Designing a minibinder for a DUF3775 domain-containing protein

The target is a DUF3775 domain-containing protein from Pseudomonadota.

Target sequence: MLKALRTEDALAIAEVSRRRSRDEQAMAQYLGIGRGRAPVKEAPLEGTLLRRSDALDLEAFESEERQRLEAAIAQLSPEARRELIALIWLVQRPLLSFEAALRRTRRIPQTAQTSYLMGIRLERYIAEGLCKLGRSGA

Starting binder: QRERIRRAYERIKREIGAQILIFLFFISSSSDSESESESESESSAAIDPESFSENLKFLFFLKRLLQ

This is the structural model for those sequences.
Amino acid sequence: MLKALRTEDALAIAEVSRRRSRDEQAMAQYLGIGRGRAPVKEAPLEGTLLRRSDALDLEAFESEERQRLEAAIAQLSPEARRELIALIWLVQRPLLSFEAALRRTRRIPQTAQTSYLMGIRLERYIAEGLCKLGRSGA
Amino acid sequence: QRERIRRAYERIKREIGAQILIFLFFISSSSDSESESESESESSAAIDPESFSENLKFLFFLKRLLQ
């Protein structure tokens, strides 16, 4: 059961993360450096990457959605951030209980929590984690 | 533009470092567990492998632009 993280806040974070992930995937596809959802028949030439970078606005790495996501995560209490991390681990390890996952988060330095979460496609985990948590409670 | 590239590089480096740190934390914490729930997915726990791989590629790309 979530004690600090509001479901509404978790879902809002997931939506902002989805938008951030779409922005970053578009940038990766343009630069030819992502795995992409479309097949990549050949790797970009090194010179091609340099020419793209010269003409490219790299603001996608500093996009508005990324800034919103970081702010939303940073505004969470440390307890709420740990619950968010535990939701992610609940999805990754189906046999791990939420309480066990939450206990494991206690050793994570607070200074690393936001950076850790920013590096994850949270939209792939939050809704499923909430669903799994609700099933265990029902 | 070079300063924006440098900021992006340092940010991605922090994110990769945080994932490595927490992965190491996660595997060291499992030694306290007496339950047997070990599986092949344990190696990918705590890390989002797709995001991690993409972040590494961005990191190397940005490093080349700064050199």

Every structure and change in binding described here is a computer prediction, not a measurement.

1. The starting binder is the first reference, the design to beat. What does Gln1→Asn do at its tip, which grazes target Ser53, Leu56 and Leu58? Predicted binding is essentially unchanged, so the reference stays. Asn1 has no lasting contact, suggesting that the old ones matter little.

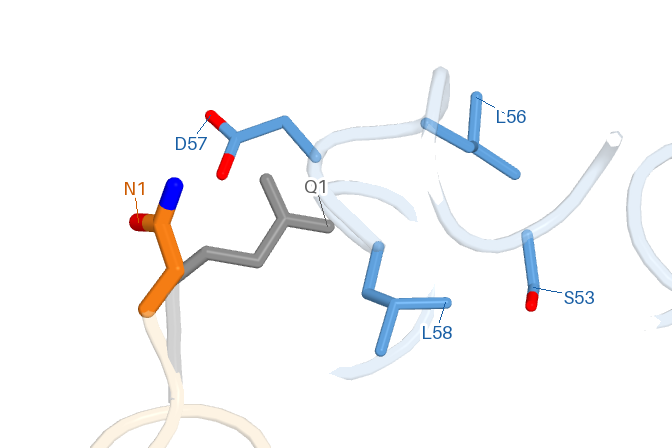
Gln1→Asn near target Ser53, Leu56 and Leu58, with the old side chain gray, the new one orange and target residues blue. Throughout, dashed lines are the polar contacts of just the one model drawn; the discussion ignores those that don't recur across predictions.

2. Binder Phe25, in helix 1, rests on target Pro109, while Arg64, in helix 2, has no steady partner. How does Phe25→Tyr + Arg64→Ile fare? It is predicted to bind about equally well and is set aside. Tyr25 keeps Pro109 and adds target Arg107, so either ring seems to fit.

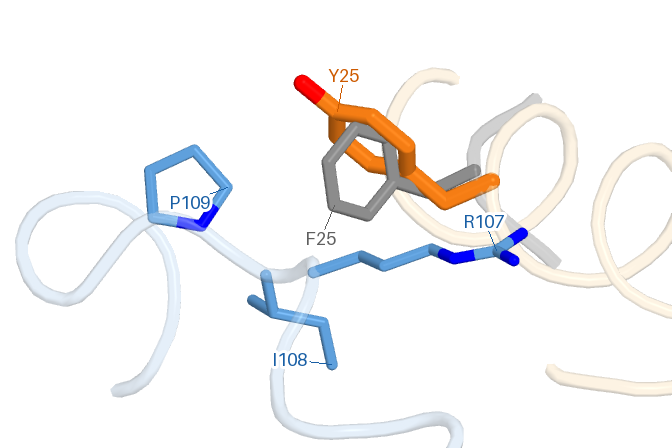
Phe25→Tyr beside target Arg107, Ile108 and Pro109.

3. What follows from Ala45→Gln + Arg64→Leu, given that the binder's loop residue Ala45 lies against target Arg93? The variant is a poorer predicted binder and is dropped. It cannot be placed reliably on the target, so contacts offer no explanation.

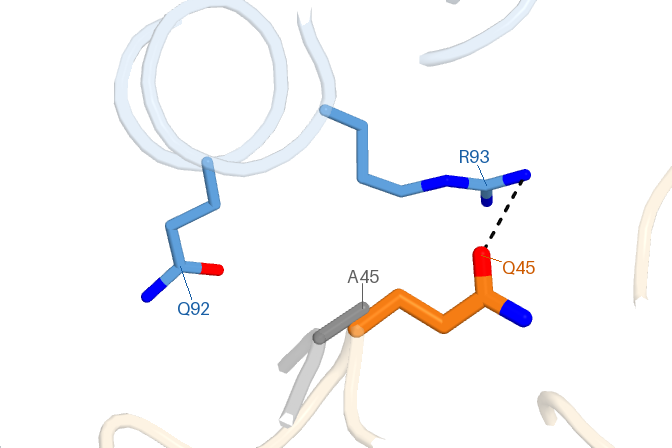
Ala45→Gln near target Gln92 and Arg93.

4. Binder Ile22, in helix 1, contacts target Trp89, Ile108 and Tyr116; loop residue Ala46 touches Trp89 and hydrogen-bonds through its backbone to Gln92 and Tyr116. Does Ile22→Val + Ala46→Val matter? Predicted binding holds level, and the reference stands. Both valines preserve the hydrophobic contacts, apparently enough even though the loop's backbone bonds to Gln92 disappear.

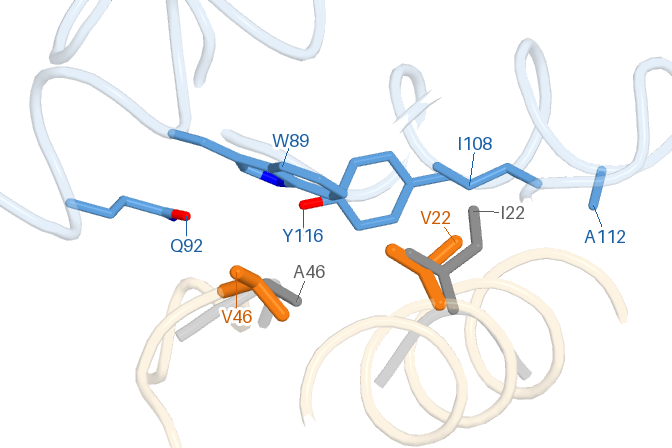
Ile22→Val + Ala46→Val among target Trp89, Gln92, Ile108 and Tyr116.

5. In binder helix 2, Lys57 brushes target Ile33 and Arg35, and Leu62 brushes target Phe61. What about Lys57→Arg + Leu62→Phe? This variant is predicted to bind better and becomes the reference. Arg57 remains peripheral, while Phe62 settles against target Phe61. Ring packing is a plausible cause, though the substitutions arrive together.

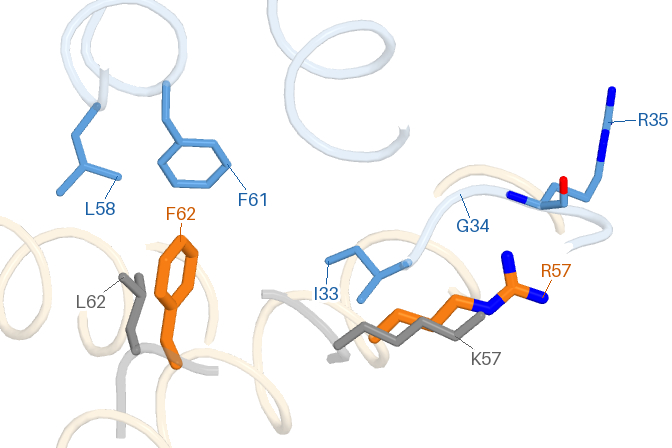
Lys57→Arg + Leu62→Phe with target Ile33, Arg35 and Phe61.

6. How does helix 1 take Glu15→Trp + Phe26→Ser, where binder Glu15 forms a salt bridge with target Arg66 and Phe26 lies on target Trp89, Leu96 and Arg104? The pair is predicted to bind worse and is discarded. Trp15 touches Arg66 but cannot pair with its charge, and little Ser26 loses the ring's contacts. Either loss could be responsible.

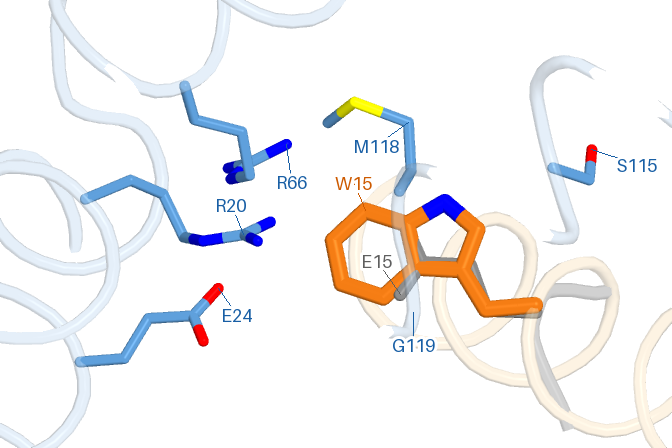
Glu15→Trp beside target Arg66, Ser115, Met118 and Gly119.

7. Binder Phe62 leans on target Phe61, so what is the effect of Phe62→Met? The result is a poorer predicted binder, and Phe62 stays. Methionine finds no stable contact, which suggests that this spot rewards a flat ring over a flexible hydrophobic chain.

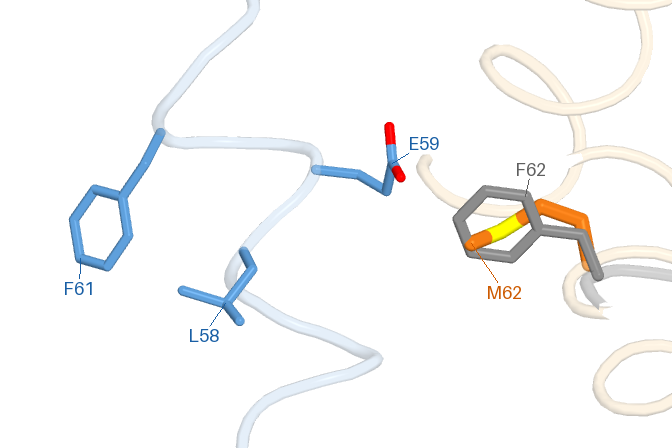
Phe62→Met near target Leu58 and Phe61.

8. Ala8, in binder helix 1, also touches target Phe61. What happens with Ala8→Phe? The variant is a better predicted binder and takes over as the reference. Phe8 reaches target Leu58, Phe61 and Glu62, probably covering surface that a methyl group leaves exposed.

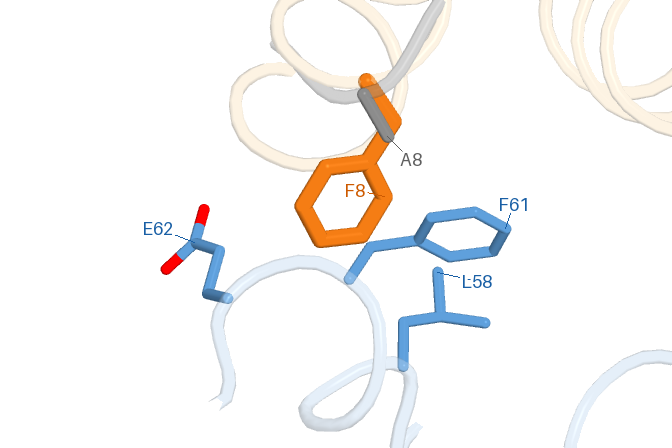
Ala8→Phe with target Leu58, Phe61 and Glu62.

9. Binder Ile5, in helix 1, skims target Leu58, and Leu66, ending helix 2, has no steady target contact. Where does Ile5→Met + Leu66→Ala lead? It is predicted to bind far worse and is rejected. Met5 only grazes the target, and binder Phe8 loses target Leu58 and Glu62. The helices may sit differently, but the contacts hardly explain so large a drop.

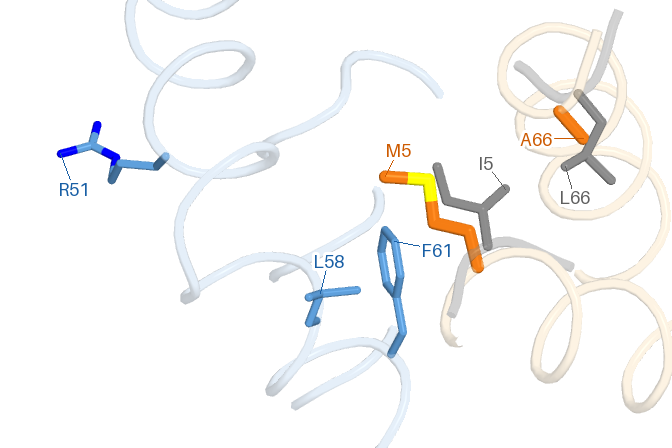
Ile5→Met + Leu66→Ala with target Arg51, Leu58 and Phe61.

10. What comes of Glu42→Val + Phe61→Gln, when the binder's loop residue Glu42 just reaches target Arg93 and its helix 2 residue Phe61 covers target Leu31 and Ile33? A much poorer predicted binder results, leaving the reference in place. The binder shifts, Val42 meets target Trp89, Leu96 and Arg104, and Gln61 keeps only Ile33. A polar amide may suit that hydrophobic patch badly.

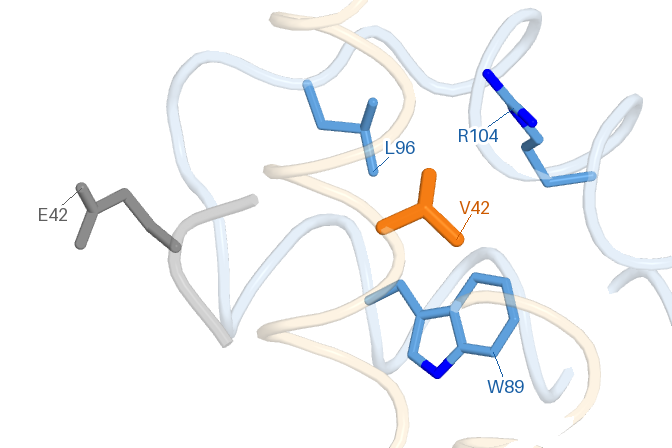
Glu42→Val near target Trp89, Leu96 and Arg104, with the old binder laid onto the new pose.

11. Binder Arg14, in helix 1, touches target Ser115, and Ala46 sits on target Trp89. How does Arg14→Glu + Ala46→Arg compare? It is predicted to bind much worse and is not kept. Glu14 hydrogen-bonds to Ser115, but Arg46 lands near target Arg93 and Arg104, and the loop's bonds to Gln92 vanish. Charge repulsion is a likely contributor.

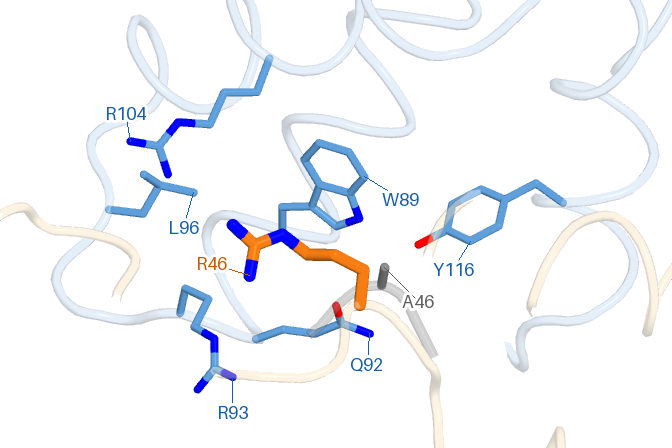
Arg46 from Ala46→Arg among target Trp89, Gln92, Arg93 and Arg104.

12. With binder Ser29, in helix 1, hydrogen-bonded to target Arg107 and Leu66 lacking a target partner, what does Ser29→Trp + Leu66→Tyr do? The variant is a far poorer predicted binder, so the reference holds. Trp29 trades the hydrogen bond for packing on target Arg104 and Arg107, Tyr66 finds no partner, and binder Phe8 loses target Leu58 and Glu62. Added bulk at either site might unsettle the fit.

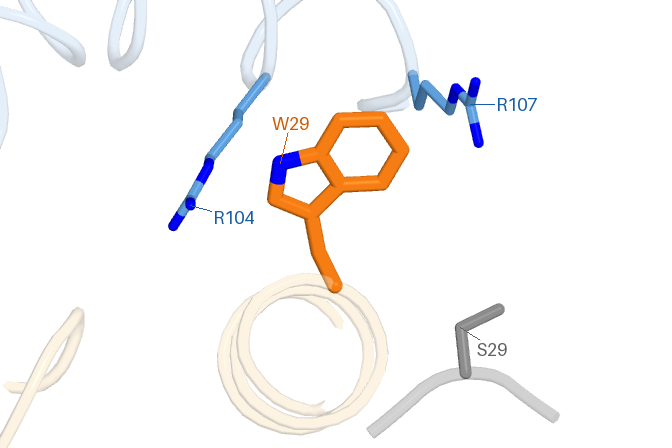
Ser29→Trp beside target Arg104 and Arg107, with the old binder laid onto the new pose.

13. Binder Ile5 lightly touches target Leu58, and binder Phe61 covers target Leu31 and Ile33. What is the outcome of Ile5→Val + Phe61→Ile? The pair is predicted to bind far worse and is abandoned. Val5 still skims Leu58, while Ile61 touches target Ile33 and Leu49 but loses Leu31. Glutamine also lost Leu31, hinting that the ring's reach matters, though neither replacement is tested alone.

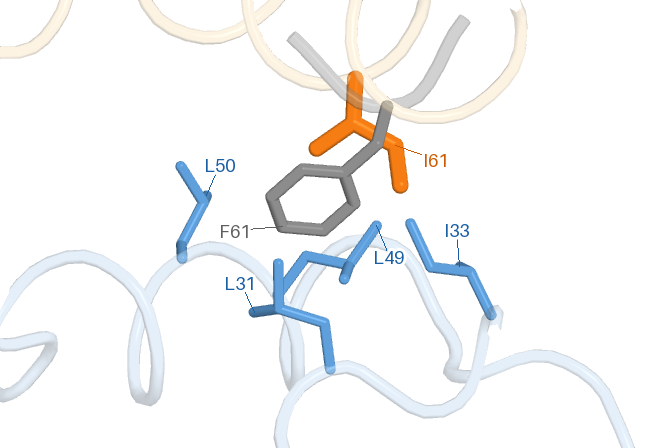
Phe61→Ile among target Leu31, Ile33 and Leu49.

14. How about Ala46→Gly + Arg57→Ile, where binder Ala46 contacts target Trp89 and Arg57 now lies along target Ile33 and Arg35? This is a much poorer predicted binder, and neither substitution is retained. Gly46 keeps its backbone bonds but loses Trp89, and Ile57 touches only Ile33. Reduced packing and a floppier loop may both contribute.

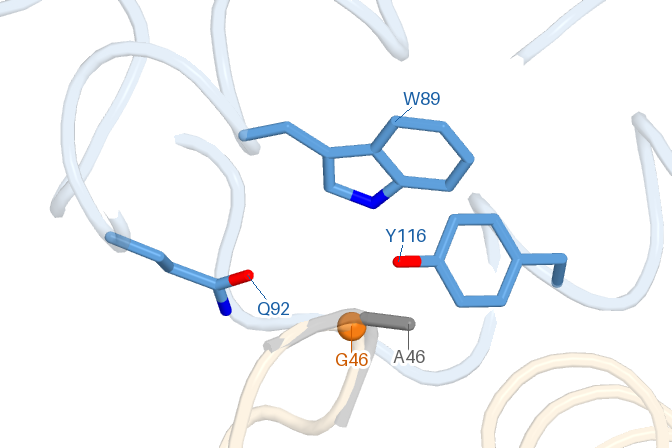
Ala46→Gly beside target Trp89, Gln92 and Tyr116.

15. Binder Leu66 makes no lasting contact with the target; does Leu66→Met register? It is predicted to bind about the same, so leucine remains. Met66 is equally detached, and its similar size and character probably preserve any role within the binder.

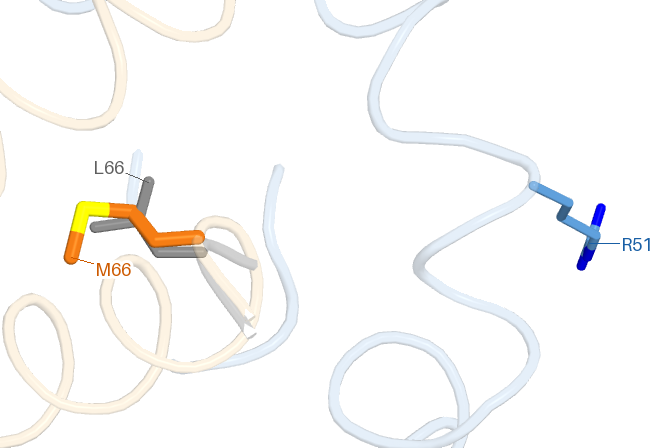
Leu66→Met near target Arg51.

16. In binder helix 2, Glu50 forms salt bridges with target Arg35 and Arg124, and Phe62 contacts target Leu58 and Phe61. What does Glu50→Pro + Phe62→Glu bring? Predicted binding is far worse, and the reference is unchanged. No trustworthy placement emerges. Proline cannot form salt bridges and glutamate would put charge on a hydrophobic patch, so either could be at fault.

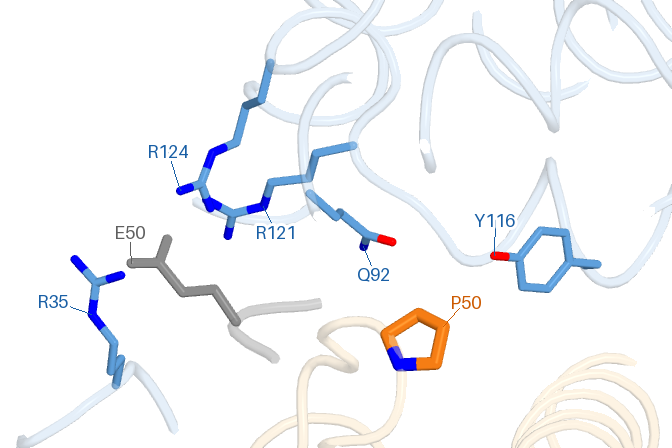
Glu50→Pro near target Arg35, Arg121 and Arg124, with the variant laid onto the earlier design's pose.

17. The binder's loop residue Glu38 grazes target Leu95, and Arg57 rests on target Ile33 and Arg35. How does Glu38→Gln + Arg57→Glu perform? It is predicted to bind worse and is passed over. Gln38 has no steady partner, and Glu57 swaps its packing for a hydrogen bond to the backbone of target Gly34. A long side chain may serve this target loop better.

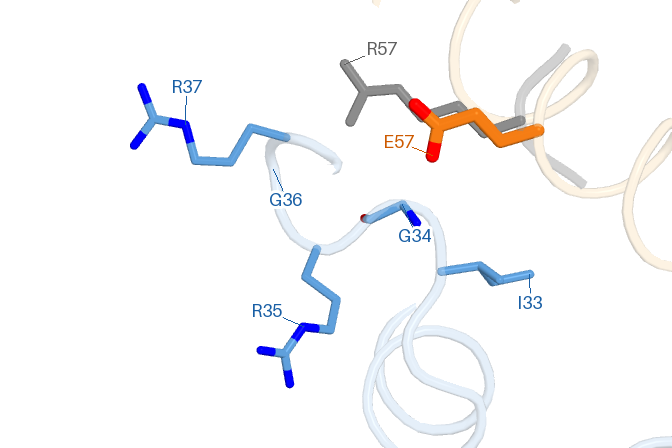
Arg57→Glu alongside target Ile33, Gly34 and Arg35.

18. Binder Arg11, in helix 1, bonds to the backbone of target Phe61 and lies close to the like-charged target Arg66; Ile22 contacts target Trp89, Ile108 and Tyr116. What results from Arg11→Lys + Ile22→Val? The variant is a better predicted binder and becomes the reference. Lys11 forms a salt bridge with target Glu62, binder Phe8 gains Arg66, and Val22 keeps isoleucine's partners. Replacing repulsion with attraction probably helps, although Lys11 is not tested alone.

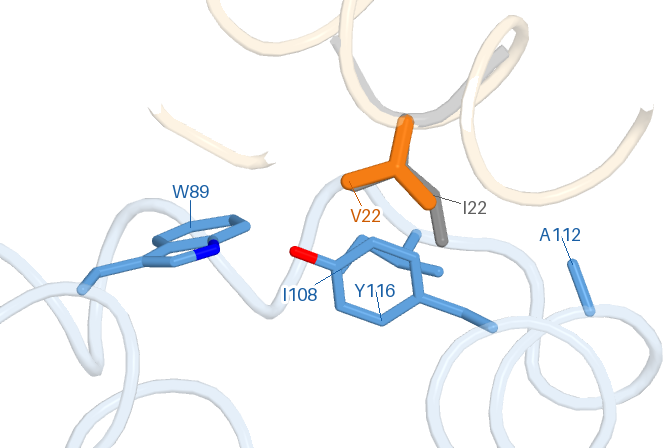
Ile22→Val among target Trp89, Ile108, Ala112 and Tyr116.

19. Given that binder Lys11 pairs with target Glu62 and Ala46 touches target Trp89, how does Lys11→Tyr + Ala46→Gly turn out? It is predicted to bind much worse and is not adopted. Tyr11 only brushes target Arg66, and Gly46 again loses Trp89. Binder Arg4 and Arg7 take up salt bridges with Glu62, apparently without making up the difference.

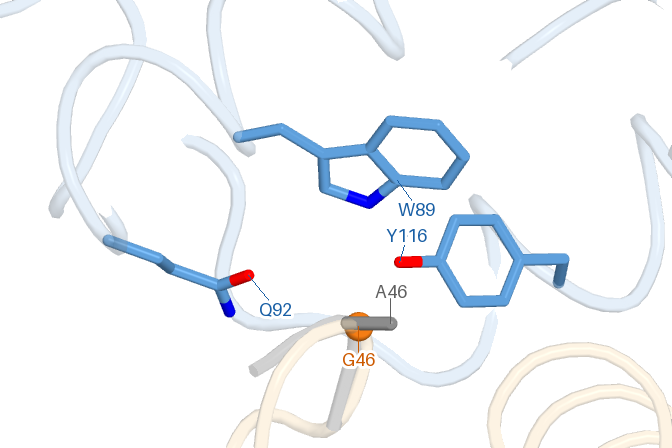
Ala46→Gly with target Trp89, Gln92 and Tyr116.

The best design is variant 18, which carries Ala8→Phe + Arg11→Lys + Ile22→Val + Lys57→Arg + Leu62→Phe and is predicted to bind far better than the start.

Final binder: QRERIRRFYEKIKREIGAQILVFLFFISSSSDSESESESESESSAAIDPESFSENLRFLFFFKRLLQ

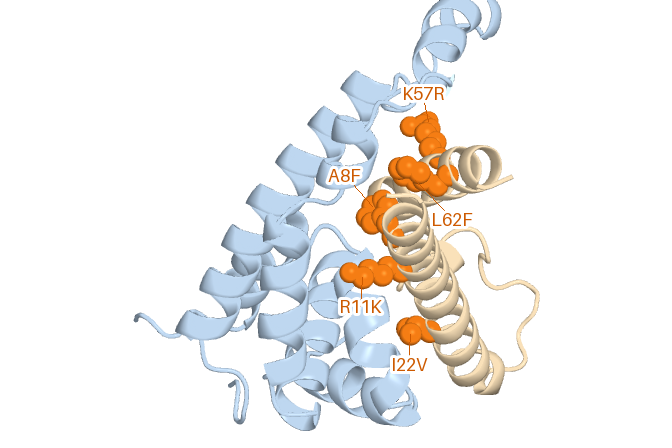
The final complex, with the target pale blue, the binder pale orange and the side chains that differ from the start as orange spheres.

The predictions favor aromatic rings at binder positions 8 and 62, both against target Phe61, and these preferences rest on single substitutions. Paired substitutions suggest keeping binder Phe61 on target Leu31 and Ile33, and Phe26 on target Trp89 and Arg104. Valine or isoleucine suits position 22, and a small hydrophobic side chain at 46 keeps the loop against Trp89.

Around this packing, the modelled interface favors complementary charges: binder Lys11 with target Glu62, Glu15 with target Arg66, and Glu50 and Glu54 with target Arg121, with Glu50 also reaching Arg124. Arginine is the preferred choice at binder position 57. The predictions argue against giving up the rings or salt bridges, against glycine or arginine at 46, and, more tentatively, against changing Ile5 or greatly resizing positions 29 and 66.